# Reshaping a nanobody against a plant AMP-dependent synthetase/ligase

A leucine on a helix near the target's C-terminal end sat in the middle of the binding site, a nonpolar patch among mostly polar neighbours. The target was an AMP-dependent synthetase/ligase domain-containing protein from Pentapetalae, possibly just one domain of it, and the binder was a nanobody (VHH). All structures and effects on binding described here were computed estimates, and none was measured.

Target sequence: MILSGENVEPSVIEEAAMRSSLIQQIVVIGQDQRRLGAIIVPNREEVSLEAKKLMSSSSSIQETEAVKKILREELRKWTWDCSFQVNGPVLVVEEAFTVDNGLMTPTMKVKRDQVSSLYRHQIEELYK

Starting nanobody: EVQLVESGGGLVQAGGSLRLSCVASGIDLEDSNFAWYRQPPGNERDWVATIVEDYTIRADSVKGRFTVSRDNAKNTLYLQMNSLEPEDTATYYCWDSPNKIWGQGTLVTVSS

Here is the predicted structure of the unmutated complex.
């Protein structure tokens, strides 16, 4: 993956982020962008509990915004020592990537190019 | 030469159904990723749905009402539109991701 003319190995960042109990799956995005972004499938139950706590302390925040904020903090927490940081947009998606839906290999590896193609429109909108 | 040709548009009453077709030539559907977009009169083109292999995602505004499918033997992509509303009025386009090719569009008008 190329970021501002430098090679980035997205799997290093993804593996670090997967240490979080709040992140079920992650795909690092940002080919030819200034900032890395991510597509995240959250662990819904755990993230919903954290979101409710945040919403209780801030009555004006919506659940979708709370989830995004929580996942950004989780990314910073687990990837702080990586050579490149995910400081760009985060797309939260509800459906997991599976072998059955064709987005994961039988060896349990997410098909990055297929996921990126599926969400191409949403990715482009987020980087505008 | 890759071409996409949409058809199936027309005038339909609110609550009705319509099925759009997109016939591809010059490429095989199985080797490509496709999307449906629509352009309401006087507005920008909006994303409707994307299909990668057999997995689809749809805009929130059409979830539960629109279904994307394909028939690889006929090299045709489909958009099944149910429970149509006047705000679905638009010219509908199919789009091919690898070649960045648009079809000519097919007009759908939903009357109240």
């Amino acid at each position: 993956m190329i970021l501002s003319g430098e090679n980035v190995e997205p799997s290093v960042i993804e593996e670090a982020a997967m240490r979080s109990s709040l992140i079920q799956q992650i795909v690092v995005i940002g080919q030819d962008q200034r900032r890395l972004g991510a597509i995240i499938v959250p662990n819904r139950e755990e993230v919903s509990l954290e979101a409710k706590k945040l919403m209780s302390s801030s009555s004006s925040i919506q659940e979708t915004e709370a989830v995004k904020k929580i996942l950004r903090e989780e990314l910073r927490k687990w990837t702080w020592d990586c050579s490149f940081q995910v400081n760009g947009p985060v797309l939260v998606v509800e459906e997991a990537f599976t072998v059955d839906n064709g987005l994961m290999t039988p060896t349990m590896k997410v098909k990055r190019d297929q996921v990126s193609s599926l969400y191409r429109h949403q990715i482009e909108e987020l980087y505008k | 030469e890759v071409q996409l040709v949409e058809s199936g548009g027309g005038l339909v009453q609110a609550g009705g159904s319509l099925r759009l077709s997109c016939v591809a030539s010059g490429i095989d559907l199985e080797d490509s990723n496709f999307a449906w977009y629509r352009q309401p009169p006087g507005n920008e083109r909006d994303w409707v749905a994307t299909i990668v292999e057999d997995y689809t995602i749809r805009a929130d505004s059409v979830k539960g009402r629109f279904t994307v499918s394909r028939d690889n033997a006929k090299n045709t992509l489909y958009l099944q539109m149910n429970s149509l509303e006047p705000e679905d009025t638009a010219t509908y386009y199919c789009w091919d991701s690898p070649n960045k090719i648009w079809g000519q569009g097919t007009l759908v008008t939903v009357s109240s």

Residues are numbered sequentially along each chain, not by an antibody numbering scheme. In the starting model, the binder's Thr50, Val52, Tyr55 and Ile57, all in CDR2, surrounded that leucine, the target's Leu118. Binder Asn33 in CDR1 met target Ser117, framework Trp47 lay against target His121 and Gln122, and CDR3 reached target Arg120. Each mutant was made from the running best and compared with it.

## 1. p.Trp95His

The replacement p.Trp95His in CDR3 rendered the binder more potent at binding the target, as predicted. The tryptophan had rested against target Arg120, whereas the smaller histidine kept no steady contact with the target. Elsewhere, the binder's framework Tyr37 gained a hydrogen bond to target His121. Removing the bulky ring may have let the framework settle against the helix. This mutant became the running best.

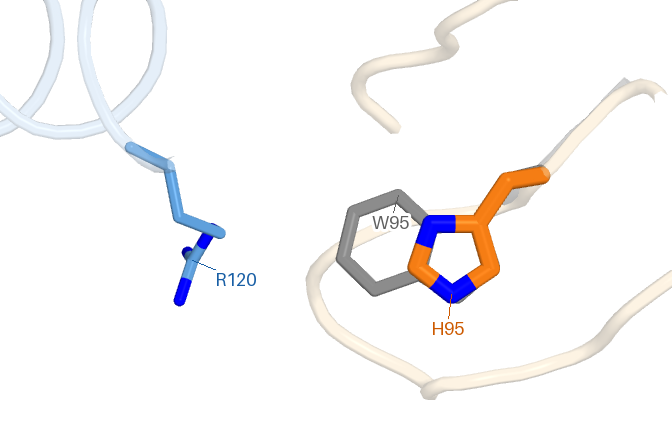
The p.Trp95His replacement beside target Arg120, with the old side chain in gray, the new one in orange and target residues in blue. The close-ups each come from a single predicted structure, whose polar contacts are dashed; the description keeps to bonds found in a majority of the models.

## 2. p.Tyr55Glu

With p.Tyr55Glu in place in CDR2, the binder plausibly bound the target far worse, according to the model. The tyrosine had lain against target Asn101, Leu103 and Leu118, but the mutant could not be placed reliably. A carboxylate is costly to bury beside leucines, and the target's nearby Glu95 may also have repelled it. Tyr55 stayed.

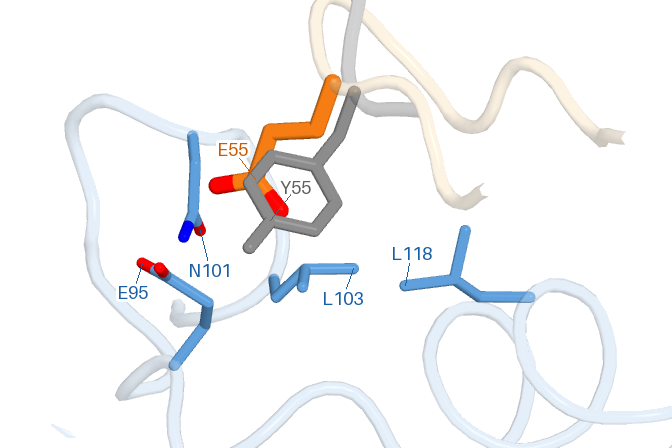
The p.Tyr55Glu mutant laid onto the earlier design's pose, with target Glu95, Asn101, Leu103 and Leu118.

## 3. p.Ile57Leu

Summed up in a word, the prediction for p.Ile57Leu in CDR2 was "worse". Leucine touched target Leu118 and Tyr119 just as isoleucine had, but the hydrogen bond from binder Tyr37 to target His121 disappeared. The two side chains are equal in size and differ in branching, so a change of shape may have shifted how the binder sat. Ile57 was retained.

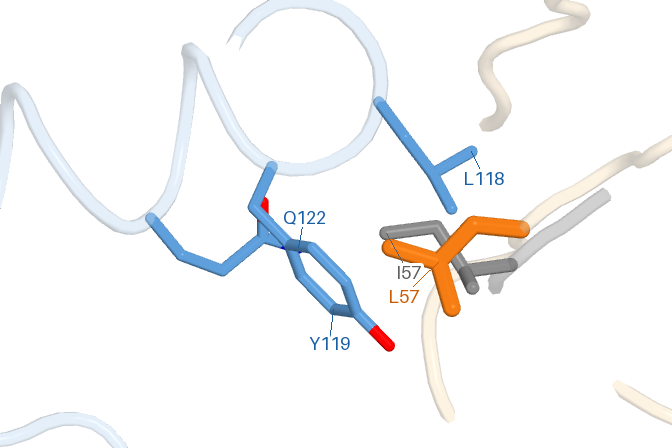
The p.Ile57Leu replacement near target Leu118, Tyr119 and Gln122.

## 4. p.Thr50Phe

Once p.Thr50Phe was introduced into CDR2, the predicted interaction weakened sharply. The small threonine had fitted against target Leu118, and with phenylalanine the model found no dependable binding arrangement. Although an aromatic ring suits a leucine chemically, there was probably too little room for one. The replacement was dropped.

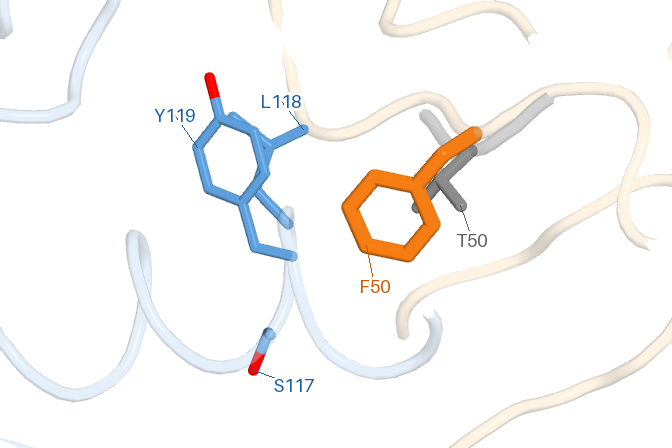
The p.Thr50Phe mutant superimposed on the earlier design's pose, with target Ser117, Leu118 and Tyr119.

## 5. p.Val52Ala

In terms of predicted binding, p.Val52Ala in CDR2 was a long step backward from the running best. Valine had touched target Gln114, Ser117 and Leu118, while the alanine mutant's position on the target was uncertain. Trimming away two methyl groups likely left a gap against the helix. Val52 stayed.

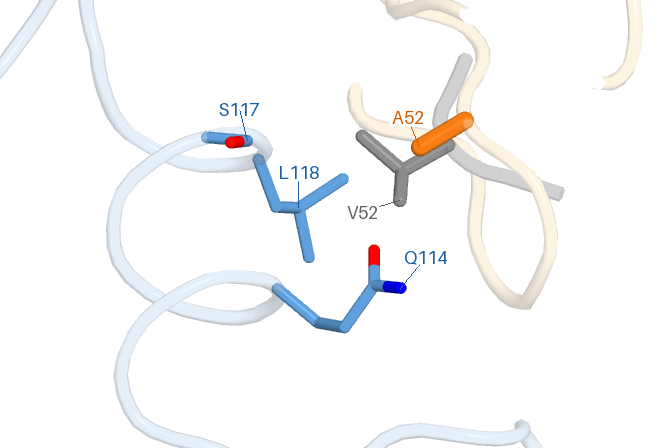
The p.Val52Ala mutant laid onto the earlier design's pose, with target Gln114, Ser117 and Leu118.

## 6. p.Thr50Arg and p.Tyr55Asp

Together, p.Thr50Arg and p.Tyr55Asp rendered the binder far less potent in the prediction. Both original residues had touched target Leu118, and the tyrosine had also covered target Asn101 and Leu103. No trustworthy complex emerged. Each replacement brought a charge to a largely nonpolar patch, so either could have been responsible. Neither was kept.

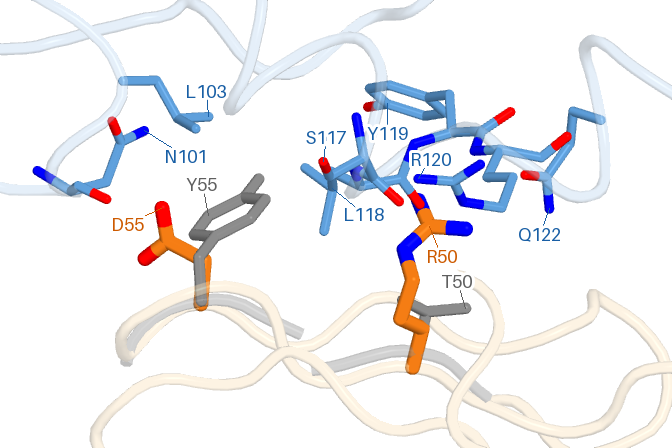
The p.Thr50Arg and p.Tyr55Asp mutant on the earlier design's pose, with target residues including Asn101, Leu103 and Leu118.

## 7. p.Thr50Asn

Carrying p.Thr50Asn, the binder was expected to bind the target far worse. Threonine's contact with target Leu118 gave way to a complex that could not be modelled with confidence. Asparagine is only a little larger, so bulk alone seemed an unlikely explanation. The position probably needed threonine's compact, branched shape and its methyl group. Thr50 remained.

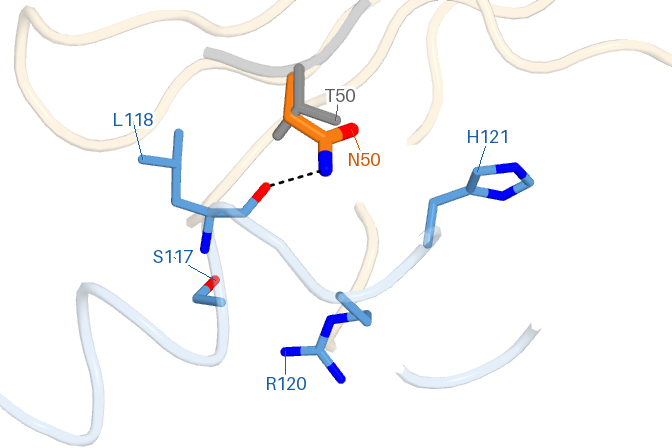
The p.Thr50Asn replacement near target Ser117, Leu118, Arg120 and His121.

## 8. p.Asn33Thr

The one-word verdict on the computed binding of p.Asn33Thr, in CDR1, was "better". Asparagine had both touched target Ser117 and formed a hydrogen bond with it, and threonine kept only the touch. The contacts did not explain the gain, though they suggested that this hydrogen bond was dispensable. Thr33 joined His95 in the running best.

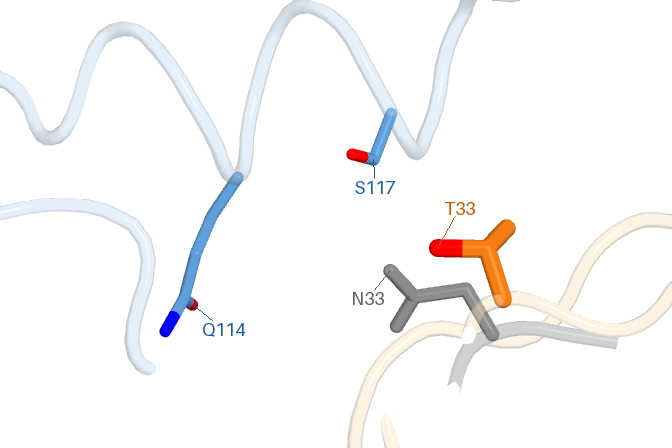
The p.Asn33Thr replacement beside target Gln114 and Ser117.

## 9. p.Glu53Asp and p.Ile57Arg

After p.Glu53Asp and p.Ile57Arg were introduced into CDR2, the modelled interaction became much weaker. Glu53 had only grazed target Gln114, whereas Ile57 had lain against target Leu118 and Tyr119. The mutant had no reliable placement. Exchanging that hydrophobic contact for a long, charged side chain was the likelier cause, but the replacements were not tested separately. Both were discarded.

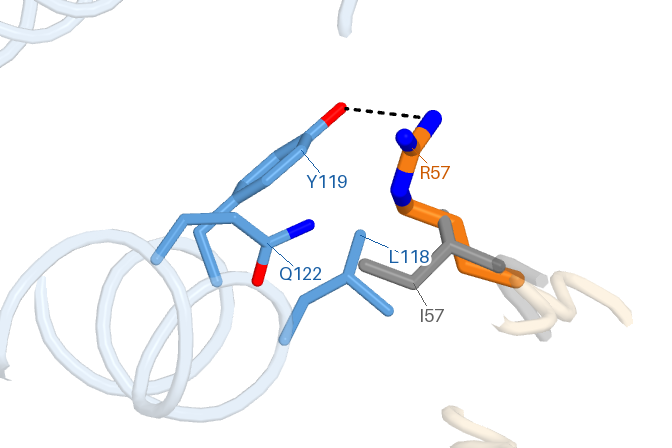
The p.Ile57Arg replacement near target Leu118, Tyr119 and Gln122.

## 10. p.Glu53Leu and p.Tyr55Leu

For predicted binding, p.Glu53Leu with p.Tyr55Leu was neither a clear gain nor a clear loss. Leu53 brushed target Gln114 as lightly as glutamate had. In the running best, Tyr55 had formed a hydrogen bond to target Glu95 and touched Asn101, Leu103 and Leu118. Leu55 instead met target Gly102, Gln114 and Leu118. An uncharged side chain that still covered Leu118 apparently sufficed, although the two replacements could have offset each other. The running best was unchanged.

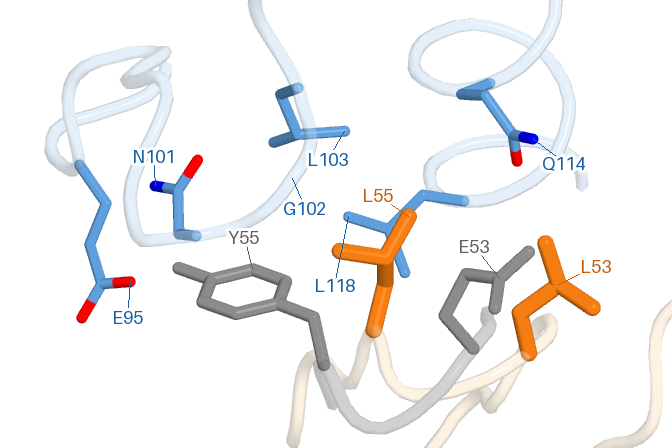
The p.Tyr55Leu and p.Glu53Leu replacements with target Glu95, Asn101, Gly102, Leu103, Gln114 and Leu118.

## 11. p.Ser97Arg

The CDR3 replacement p.Ser97Arg left the binder with far lower predicted potency. Serine had made only marginal contact with target Arg120, and the arginine mutant could not be docked convincingly. Repulsion between the two positive side chains was a reasonable explanation. Ser97 stayed.

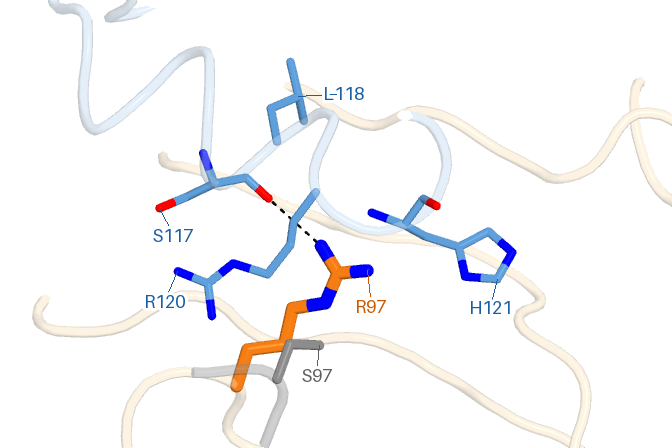
The p.Ser97Arg replacement near target Ser117, Leu118, Arg120 and His121.

## 12. p.Ile57Ser and p.Ser97Arg

With both p.Ile57Ser and p.Ser97Arg in place, the binder plausibly bound far worse, by the model's estimate. Its position on the target was again unresolved. Serine offered little to replace isoleucine's hydrophobic contact with target Leu118 and Tyr119. However, binder Arg97, near target Arg120, had already caused a large drop alone, so the serine's cost could not be judged. Neither was carried forward.

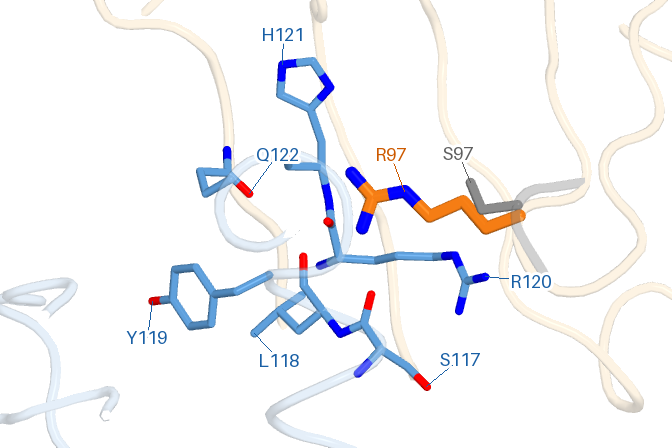
The p.Ser97Arg replacement in the mutant laid onto the earlier design's pose, with target residues including Arg120 and His121.

## 13. p.Tyr55Asn

In a word, p.Tyr55Asn was predicted to be "better". Asparagine gave up tyrosine's hydrogen bond to target Glu95 and formed one to the backbone of target Asn101, while still touching Leu103 and Leu118. A short, neutral amide seemed well suited to this junction of loop and helix, where it could bond to the main chain without bringing a charge to the leucines. Asn55 entered the running best.

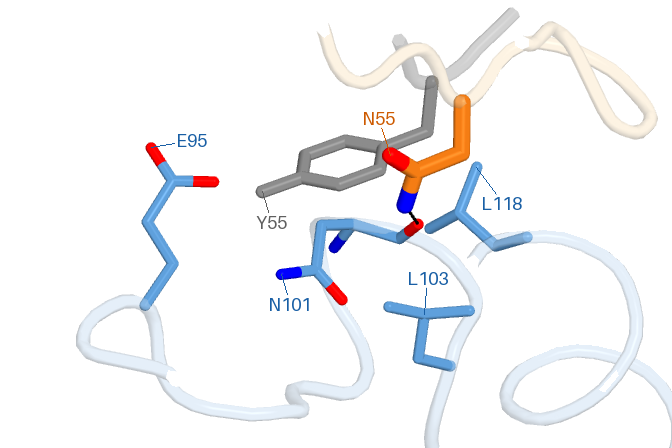
The p.Tyr55Asn replacement with target Glu95, Asn101, Leu103 and Leu118.

## 14. p.Val52Ile and p.Asn55Asp

Once p.Val52Ile and p.Asn55Asp were introduced, the computed interaction weakened greatly. Val52 had fitted against target Ser117 and Leu118, and Asn55 had bonded to the backbone of target Asn101. The mutant gave no credible complex. Aspartate is charged and lacks asparagine's side-chain hydrogen-bond donor, and isoleucine may have crowded the helix. Their effects could not be separated, and both were dropped.

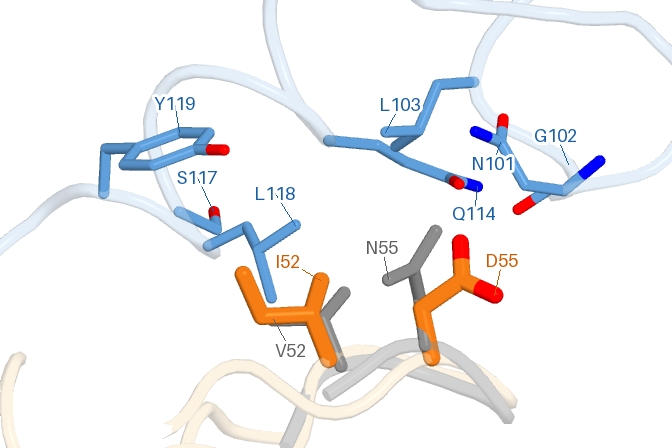
The p.Val52Ile and p.Asn55Asp mutant on the earlier design's pose, with target residues including Asn101, Leu103, Ser117 and Leu118.

## 15. p.Glu53Lys

In terms of expected binding, p.Glu53Lys was about level with the running best. Lysine lay more fully against target Gln114 than glutamate had, without evident benefit. Tolerance of a charge reversal suggested an exposed position at the rim of the interface. Glu53 was retained.

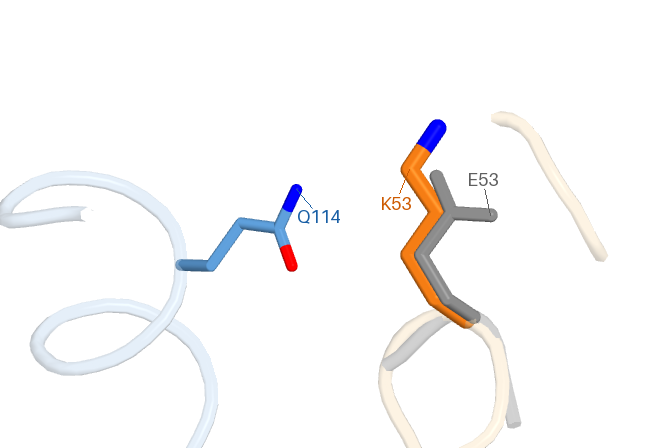
The p.Glu53Lys replacement beside target Gln114.

## 16. p.Glu53Gln and p.Ser97Phe

The pair p.Glu53Gln and p.Ser97Phe rendered the binder more potent in the model. Gln53 turned a glancing contact with target Gln114 into a hydrogen bond. Phe97 spread across target Arg120, His121 and Glu124, where serine had scarcely reached Arg120. An aromatic ring can lie against arginine, histidine and the nonpolar stem of glutamate, so both replacements offered plausible gains, but neither was tested alone. Both were carried forward.

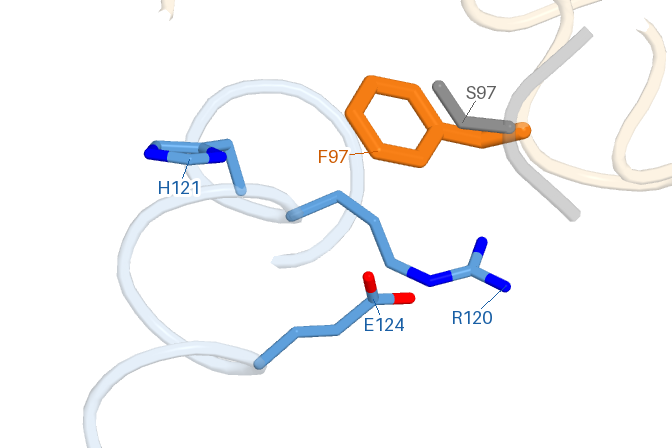
The p.Ser97Phe replacement with target Arg120, His121 and Glu124.

## 17. p.Phe97Asp

With p.Phe97Asp in place, the binder was predicted to bind far worse. Aspartate formed a salt bridge with target Arg120, and binder Val52 gained contact with target Gln114. However, the ring's contacts with target His121 and Glu124 vanished, and binder Tyr37 lost both its hydrogen bond and its close fit to His121. An exposed ion pair apparently could not make up for that broader contact. Phe97 stayed.

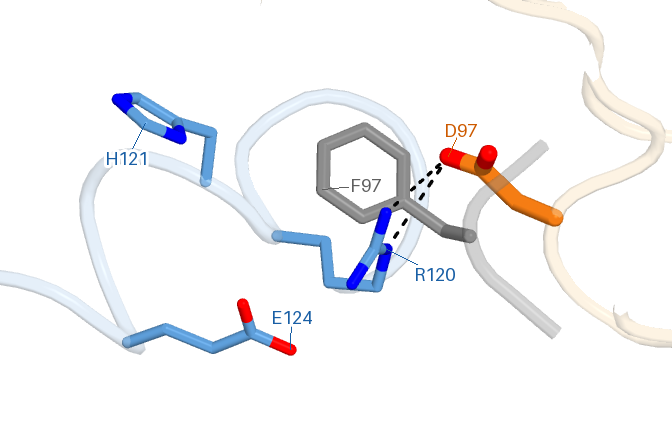
The p.Phe97Asp replacement with target Arg120, His121 and Glu124.

## The final design

The best design was mutant 16, carrying p.Asn33Thr, p.Glu53Gln, p.Tyr55Asn, p.Trp95His and p.Ser97Phe. Its predicted binding was far better than the starting nanobody's, and its interface was modelled with confidence.

Final sequence: EVQLVESGGGLVQAGGSLRLSCVASGIDLEDSTFAWYRQPPGNERDWVATIVQDNTIRADSVKGRFTVSRDNAKNTLYLQMNSLEPEDTATYYCHDFPNKIWGQGTLVTVSS

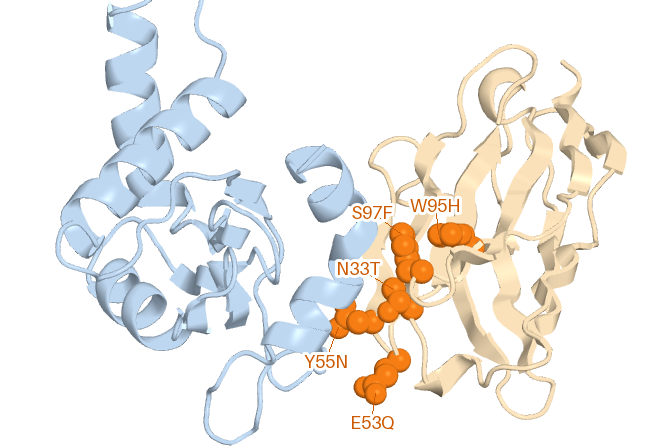
The whole final complex, with the target in pale blue, the binder in pale orange and side chains that differ from the start as orange spheres.

## What this target wants from a binder

The predictions favored a close-fitting, uncharged surface around target Leu118, built from binder Thr50, Val52 and Ile57. These positions appeared to need compact, beta-branched side chains, since even modest changes of size or shape were unfavorable. At binder position 55, the preference was for a neutral asparagine that reached the backbone of target Asn101 while touching Leu103 and Leu118.

Further along the helix, the favored designs placed an aromatic ring at binder position 97 across target Arg120, His121 and Glu124, with histidine preferred to tryptophan at binder position 95. Framework Tyr37 and Trp47 both met target His121, and two unfavorable mutants lost the Tyr37 hydrogen bond. Threonine suited binder position 33 beside target Ser117. Binder position 53 was tolerant, with glutamine offering a hydrogen bond to target Gln114.

The predictions argued against bulk or an amide at binder position 50, a shortened side chain at 52, an acid at 55, and the charged residues tried at 97, even the one that formed a salt bridge.